# Designing a nanobody against merozoite surface protein 1

The target is a protein listed as merozoite surface protein 1 from Streptococcus, and the sequence used may be a single domain of it.

Target sequence: MSKASQQAAIRSQISAAQSKKEEYFKKAREVKKIYEELRTIKGEFVKQKNSLESNKNEHDDSWTGNLHSTKFVTPAEDLIENFDASIKAMNENIDKLLNKINEYENKAMEQDGVIGQLGILLNNISGWIEGLVN

Starting nanobody: QVQLVESGGGLVQPRGSLRLSCAASGFRLSKISMSWYRQAPGKEREMVSTISKDGDKTNYSDSVKGRFTISRDNAKNTVYLHMNSLKPEDTAVYYCNAGFIGLLPWGQGTQVTVSS

The two are predicted to dock like this:
Amino acid sequence: MSKASQQAAIRSQISAAQSKKEEYFKKAREVKKIYEELRTIKGEFVKQKNSLESNKNEHDDSWTGNLHSTKFVTPAEDLIENFDASIKAMNENIDKLLNKINEYENKAMEQDGVIGQLGILLNNISGWIEGLVN
Amino acid sequence: QVQLVESGGGLVQPRGSLRLSCAASGFRLSKISMSWYRQAPGKEREMVSTISKDGDKTNYSDSVKGRFTISRDNAKNTVYLHMNSLKPEDTAVYYCNAGFIGLLPWGQGTQVTVSS
Repeated sequence: MSKASQQAAIRSQISAAQSKKEEYFKKAREVKKIYEELRTIKGEFVKQKNSLESNKNEHDDSWTGNLHSTKFVTPAEDLIENFDASIKAMNENIDKLLNKINEYENKAMEQDGVIGQLGILLNNISGWIEGLVN
Repeated sequence: QVQLVESGGGLVQPRGSLRLSCAASGFRLSKISMSWYRQAPGKEREMVSTISKDGDKTNYSDSVKGRFTISRDNAKNTVYLHMNSLKPEDTAVYYCNAGFIGLLPWGQGTQVTVSS
């Protein structure tokens, strides 16, 4: 295989690794969109929970006894527990999304190692970096 | 409520040094890599340095390699950028963010100005 043919093959492999890096970052950005949507939804649930807690506390100031507890406090506490359960589940899913983003980003950055090694090989064949650089 | 706060910028003479800090609240930085960016007037924001979540791998742009050092203190939930041998070309607003693609709301940044 000629020197020129070897150089062309190495440049093609560098280009392929750069494309694979871009593909992994594209996947990370796709997961980021889902992550951002979930963060927004979680924020709305926290806001609604806080509003419910505020309303419950106002009625506690106005009422006493078993009737108040049965009609206002206990149903409000059940709703607050449901919000808390949903927020906890969202936090667990957010952690999974962050782990997936980290995984894709790490795979993208592994391609820089491949590109670097191919660049050294190309330099040794061509004297390219010694004659340049940069 | 996630917030990033950059600090430590200022006016410095050429060849001077600065240490920038990035403190996070509402998010644990240990879960992901962290990056420093900068934006000079009239230019797009560019990545300057990255550090892995464990701190064992760092990367630098060619323009700052050998002059800047990124570090992290996960116990303090903080990332640092130690800048040495500063040049007028380093003048910019500096920002931090999570990941390589920017996962958190951007802070206000911290202005670094290197005179003449």

The site is helical and draws on two stretches of the target, Phe25 to Arg39 and Asp95 to Met109, mixing hydrophobic side chains with charged and polar ones. The binder, a 116-residue nanobody, meets it mainly through CDR1 and CDR3. Numbering runs sequentially along each chain and follows no antibody scheme.

All structures and binding outcomes here come from computation, and none is measured. Each step makes substitutions in the template, the best design up to that point, and is compared with it.

## Step 1: Arg28 to Lys

The binder's Arg28, in CDR1, has no steady contact with the target. With Lys here, the binder is predicted to bind about as tightly as the template, which is kept. Lys makes no steady contact either, so the exchange of positive side chains probably goes unnoticed.

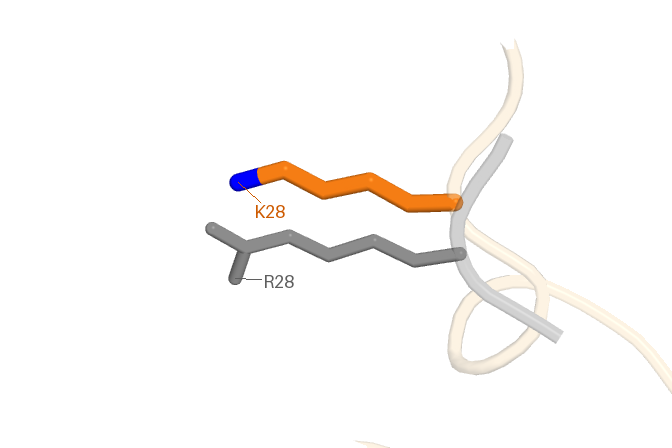
Arg28 to Lys, with no target residue near enough to draw; close-ups show the old side chain in gray, the new in orange and target residues in blue. Dashes in these pictures mark polar contacts in a single prediction; the description keeps to bonds found in a majority of the models.

## Step 2: Phe27 to Ser and Ser33 to Tyr

In CDR1, Phe27 rests against the target's Leu98, and Ser33 grazes the target's Glu105. For predicted binding, the pair is very harmful and is dropped. No reliable pose emerges. Ser may give up useful hydrophobic contact, or Tyr may crowd its neighbours, but the two effects cannot be separated.

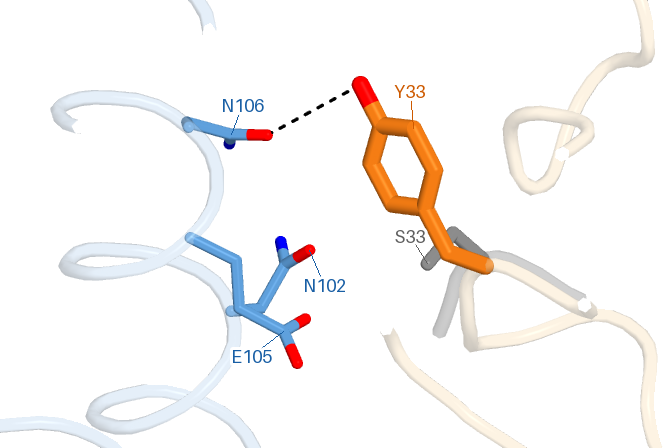
Ser33 to Tyr, with the target's Asn102, Glu105 and Asn106.

## Step 3: Ser33 to Arg and Phe100 to Leu

The binder's Ser33 only brushes the target's Glu105. Phe100, in CDR3, lies against the target's Phe25, Glu105 and Met109, and its backbone hydrogen-bonds to Glu105. The modelled variant engages the target far more strongly and becomes the template.

Arg33 forms a salt bridge with Glu105 and a hydrogen bond to the target's Asn106, while Leu100 keeps the contacts Phe had. A long, positive side chain suits these acidic and polar partners and plausibly explains the gain, though neither substitution is tested alone.

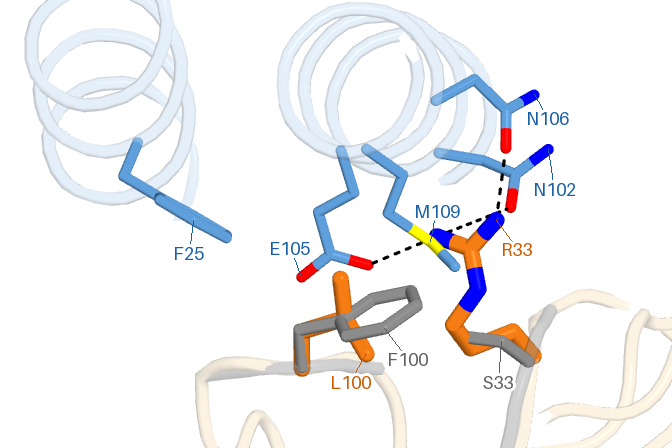
Ser33 to Arg and Phe100 to Leu, with the target's Phe25, Asn102, Glu105, Asn106 and Met109.

## Step 4: Lys31 to Asp and Gly99 to Ala

Lys31, in CDR1, lies along the target's Asp95 and Leu98 and forms a salt bridge with Asp95. Gly99, in CDR3, just reaches the target's Glu105. Predicted affinity falls far below the template's, and neither change is kept. The variant has no dependable pose. Asp31 would face a like charge, and Ala99 adds bulk where there may be no room; either could be responsible.

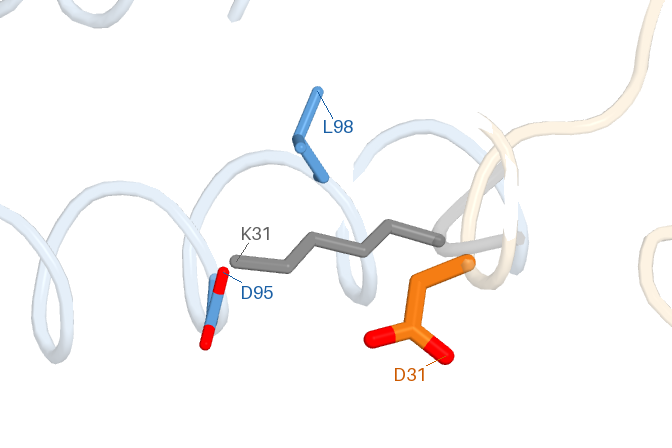
Lys31 to Asp, overlaid on the template's pose, with the target's Asp95 and Leu98.

## Step 5: Gly99 to Lys

The binder's Gly99 makes only glancing contact with the target's Glu105. Lys here is likely a large setback for binding and is discarded. Although its charge complements Glu105, no convincing complex is found. The loop may need glycine's small size or backbone freedom.

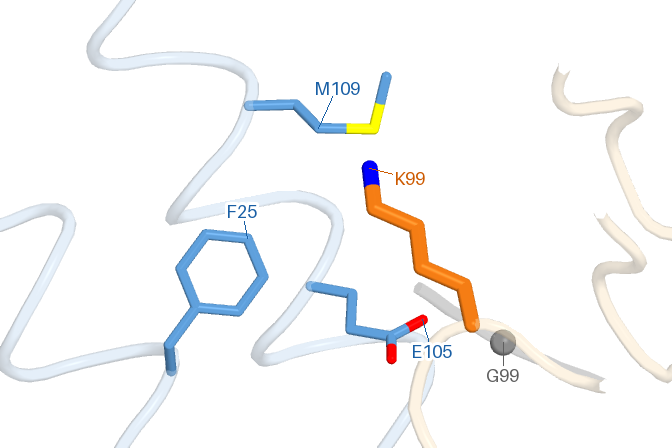
Gly99 to Lys, overlaid on the template's pose, with the target's Phe25, Glu105 and Met109.

## Step 6: Leu103 to Trp

Leu103, in CDR3, sits against the target's Lys32 and Ile101. The computed effect of Trp on binding is a large reduction, so Leu stays. Trp keeps both contacts and reaches the target's Leu98, but the binder's Phe27, Lys31 and Ile32 all lose their packing on that residue. The bulky ring seems to displace CDR1.

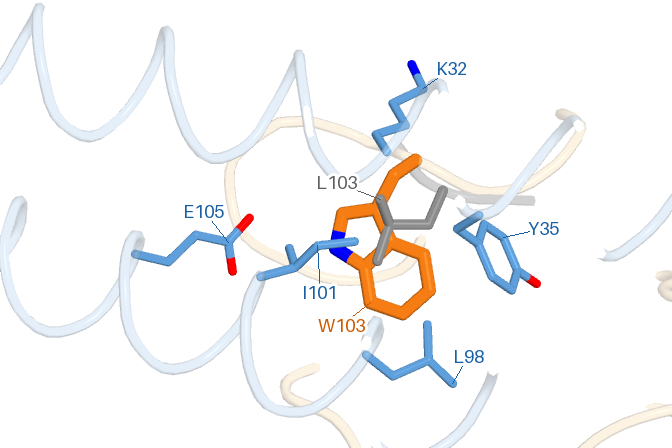
Leu103 to Trp, with the target's Lys32, Tyr35, Leu98, Ile101 and Glu105.

## Step 7: Leu100 to Ile and Leu103 to Lys

The binder's Leu100 covers the target's Phe25, Glu105 and Met109, and Leu103 meets the target's Lys32 and Ile101. The variant is predicted to bind much more loosely and is set aside. Its placement is uncertain. Ile branches close to the backbone, which may disturb the loop, while Lys would bring a positive charge beside the target's Lys32.

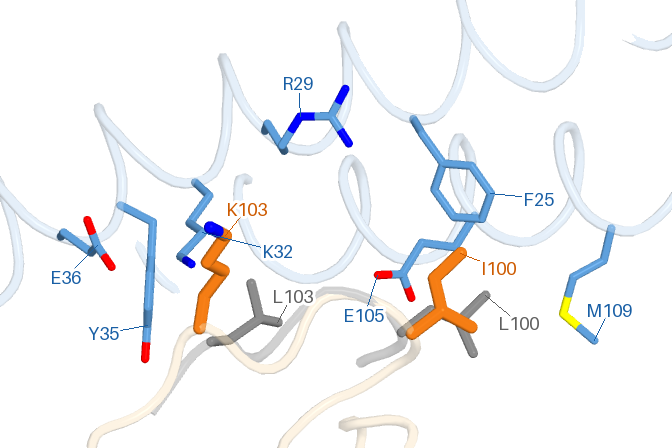
Leu100 to Ile and Leu103 to Lys, overlaid on the template's pose, with target residues including Phe25, Lys32 and Met109.

## Step 8: Lys31 to Tyr and Arg33 to Val

The binder's Lys31 pairs with the target's Asp95, and Arg33 bonds to the target's Glu105 and Asn106. For modelled binding, these substitutions are highly damaging, and the template stands. No trustworthy pose results. Neither new side chain can form a salt bridge, so losing both charge pairs is a likely cause.

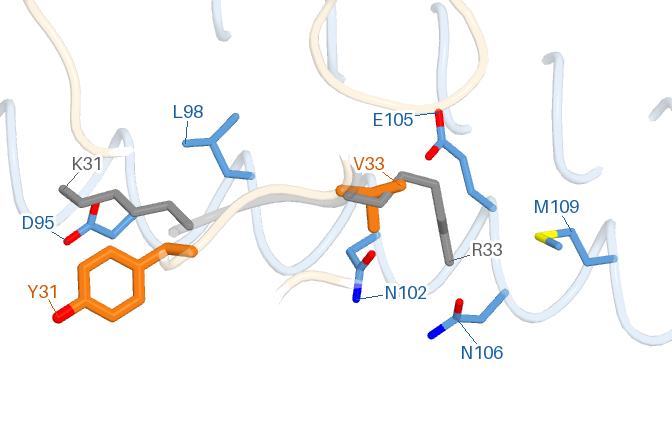
Lys31 to Tyr and Arg33 to Val, overlaid on the template's pose, with target residues including Asp95, Glu105 and Asn106.

## Step 9: Leu104 to Pro

Leu104, in CDR3, lightly touches the target's Tyr35 and Arg39. The Pro variant is expected to engage the target far less strongly and is not kept. The pose shifts, leaving Pro skimming the target's Glu36. The binder's Leu103 comes off the target's Ile101, and the binder's Ile32 leaves the target's Asn102. Proline's constrained backbone probably reshapes the loop.

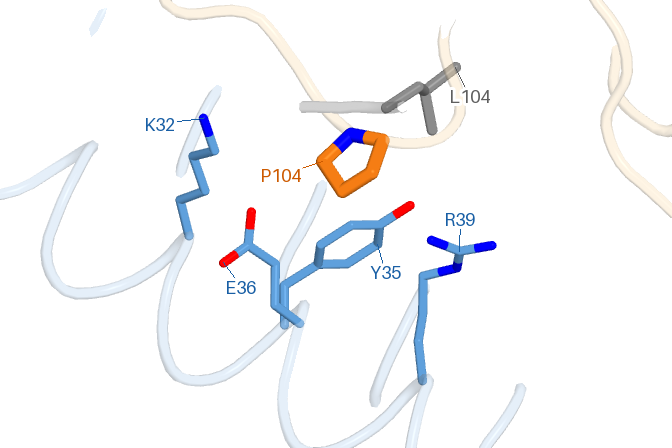
Leu104 to Pro, with the target's Lys32, Tyr35, Glu36 and Arg39.

## Step 10: Leu103 to Thr

The binder's Leu103 bridges the target's Lys32 and Ile101. With Thr, computed affinity stands below the template's, and Leu is retained. Thr contacts the target's Tyr35 instead. The binder's Pro105 gains contact with the target's Arg39, while the binder's Ile32 loses the target's Asn102. Thr is probably too short and polar to fill the space Leu occupies.

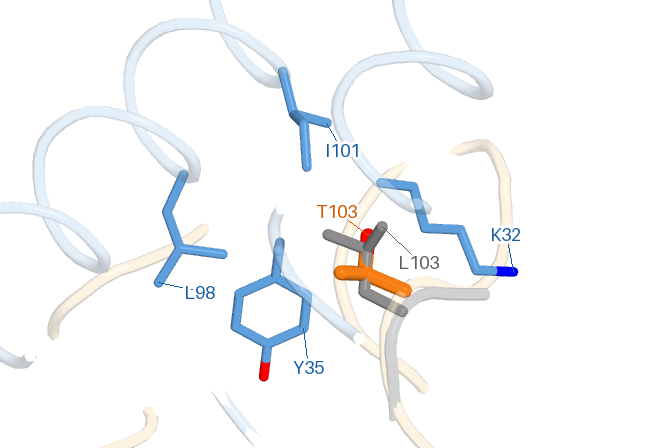
Leu103 to Thr, with the target's Lys32, Tyr35, Leu98 and Ile101.

## Step 11: Phe27 to Ser and Leu103 to Gln

The binder's Phe27 leans on the target's Leu98, and Leu103 on the target's Lys32 and Ile101. The pair is likely a major setback for binding and is dropped. The prediction settles on no clear pose. Two hydrophobic contacts turn polar at once, and the share of each is unknown.

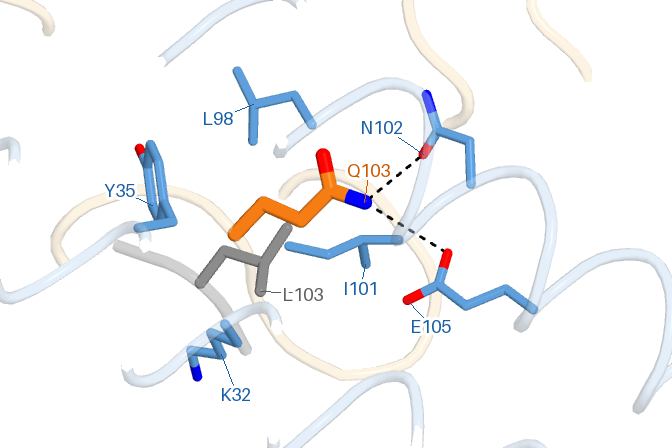
Leu103 to Gln, with target residues including Lys32, Tyr35, Leu98 and Ile101.

## Step 12: Lys31 to Ile and Leu103 to His

The binder's Lys31 touches the target's Asp95 and Leu98, while Leu103 touches the target's Lys32 and Ile101. The predicted effect on binding is a steep reduction, leaving the template unchanged. The complex cannot be placed with confidence. Ile forfeits the salt bridge and His puts a polar ring in a hydrophobic spot, so both may contribute.

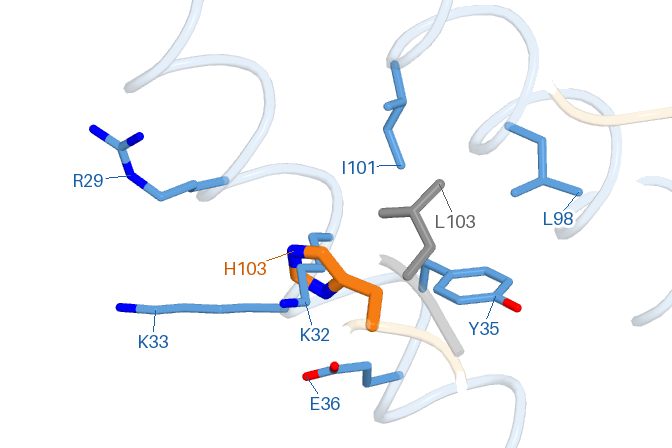
Leu103 to His, overlaid on the template's pose, with target residues including Lys32, Tyr35, Leu98 and Ile101.

## Step 13: Leu100 to Tyr

The binder's Leu100 nestles against the target's Phe25, Glu105 and Met109. With Tyr, the binder is predicted to bind more loosely, so Leu remains. Tyr keeps these contacts and the backbone hydrogen bond to Glu105, and the binder's Ile101 adds another to that residue. The contacts do not explain the decline.

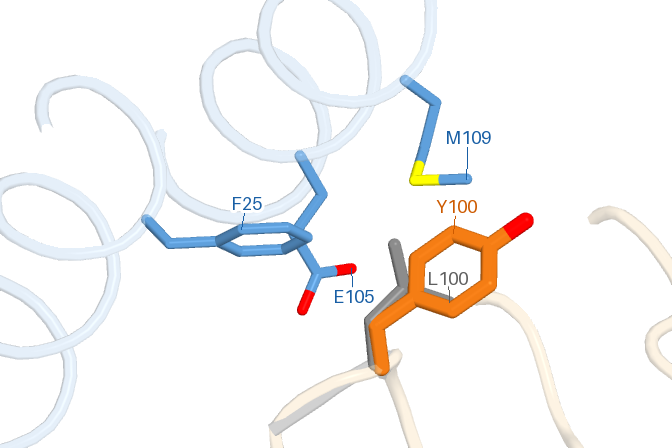
Leu100 to Tyr, with the target's Phe25, Glu105 and Met109.

## Step 14: Arg33 to Ile and Gly102 to Ser

The binder's Arg33 holds the target's Glu105 and Asn106, and Gly102, in CDR3, makes a backbone hydrogen bond to the target's Lys32. For computed binding, the combination is severely harmful and is discarded. No credible pose is found. Ile cannot replace Arg's polar bonds, and Ser may strain a turn that suits glycine; neither is tested separately.

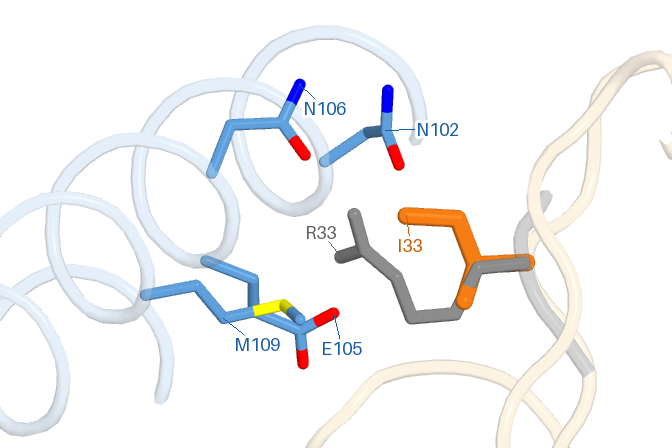
Arg33 to Ile, overlaid on the template's pose, with the target's Asn102, Glu105, Asn106 and Met109.

## Step 15: Gly99 to Glu

The binder's Gly99 sits at the edge of contact with the target's Glu105. The modelled Glu variant engages the target much less strongly, and Gly stays. There is no reliable pose. Repulsion from Glu105 is possible, but Lys fares badly too, which points more to limited space or backbone geometry than to charge.

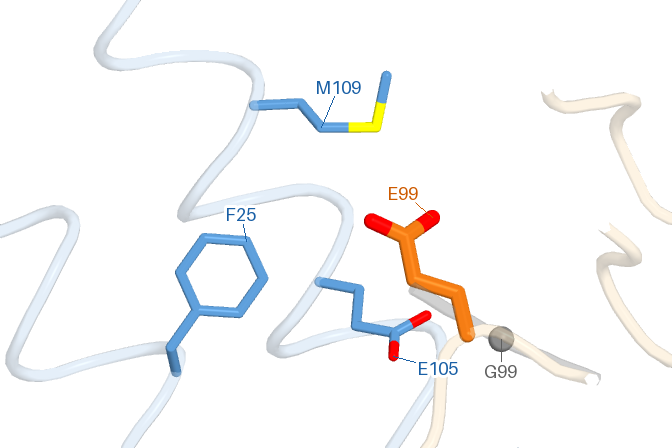
Gly99 to Glu, overlaid on the template's pose, with the target's Phe25, Glu105 and Met109.

## Step 16: Phe27 to Leu

The binder's Phe27 rests on the target's Leu98. With Leu, predicted affinity stands about level with the template's, and Phe is kept. Leu27 has no steady target contact, and the binder's Lys31 and Ile32 lose their packing on the target's Leu98 and Asn102, respectively. These contacts appear to contribute little here.

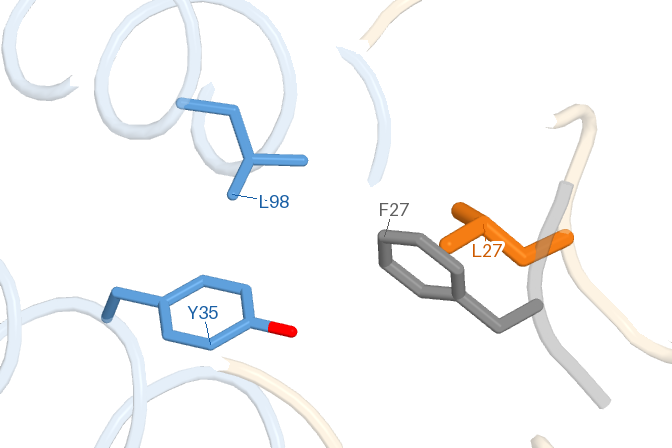
Phe27 to Leu, with the target's Tyr35 and Leu98.

## Step 17: Leu103 to Met

The binder's Leu103 fits between the target's Lys32 and Ile101. Met is likely an improvement for binding, and this variant becomes the template.

Met keeps both contacts and adds the target's Tyr35, which the binder's Phe27 now also reaches. The binder's Ile101 gains a backbone hydrogen bond to the target's Glu105, while the binder's Ile32 loses the target's Leu98 and Asn102. A flexible, unbranched hydrophobic chain seems to reach further than Thr or Leu without the crowding of Trp.

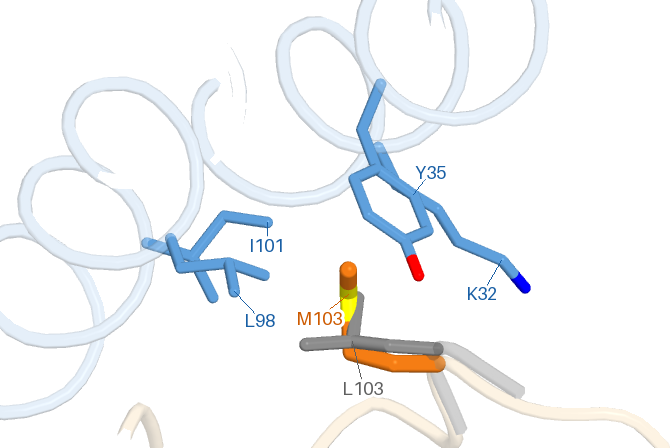
Leu103 to Met, with the target's Lys32, Tyr35, Leu98 and Ile101.

## Step 18: Leu100 to Asn

The binder's Leu100 lies on the target's Phe25, Glu105 and Met109. The computed effect of Asn on binding is a large reduction, and Leu is kept. Asn leaves that patch and merely grazes the target's Glu37. The binder's Gly26, Phe27 and Lys31 lose contacts with the target's Arg39, Tyr35 and Leu98, respectively. Though similar to Leu in size, Asn is probably too polar to anchor the loop.

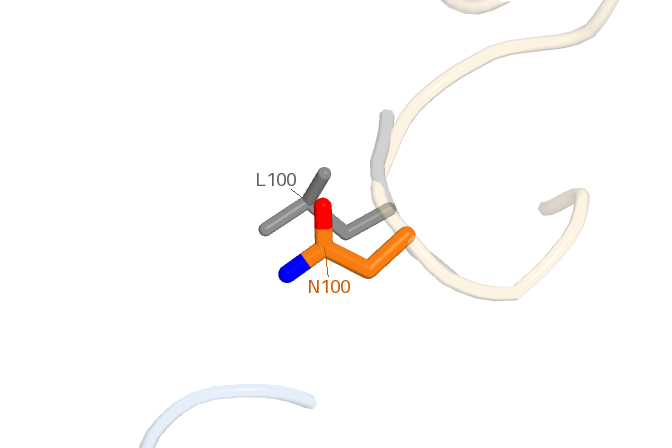
Leu100 to Asn, with the old binder overlaid on the new pose and no target residue near enough to draw.

## The resulting design

The best design carries Ser33 to Arg, Phe100 to Leu and Leu103 to Met. It is predicted to bind far better than the starting nanobody, with moderate confidence in the modelled interface.

Final sequence: QVQLVESGGGLVQPRGSLRLSCAASGFRLSKIRMSWYRQAPGKEREMVSTISKDGDKTNYSDSVKGRFTISRDNAKNTVYLHMNSLKPEDTAVYYCNAGLIGMLPWGQGTQVTVSS

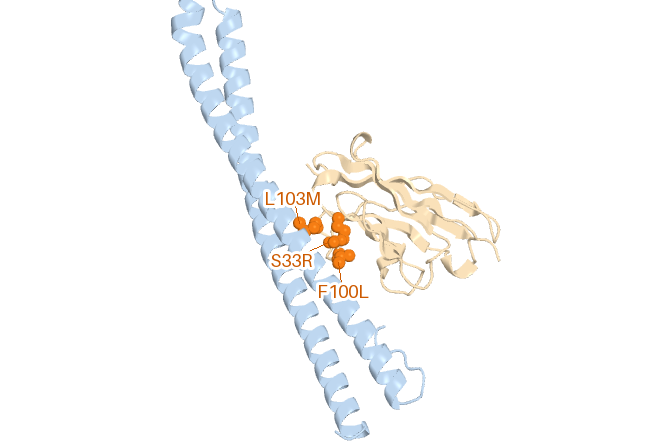
The whole final complex, with the target in pale blue, the binder in pale orange and side chains that differ from the start as orange spheres.

## What the target wants from a binder

The predictions favor hydrophobic side chains of moderate size in CDR3. Leu100 covers the target's Phe25 and Met109, the binder's Ile101 meets the target's Phe25, Ala28, Arg29 and Lys32, and Met103 spans the target's Lys32, Tyr35 and Ile101. The loop's backbone adds hydrogen bonds to the target's Glu105 and Lys32.

In CDR1, they favor long, positive side chains: Lys31 for the target's Asp95, and Arg33 for the target's Glu105 and Asn106. This evidence comes only from paired substitutions. Binder position 28 tolerates Lys, and position 27 tolerates Leu.

The predictions argue against adding a side chain at binder position 99, Asn or Tyr at 100, bulky Trp or short, polar Thr at 103, and Pro at 104. Complementary charge or extra contact appears to help only where the loops keep their fit.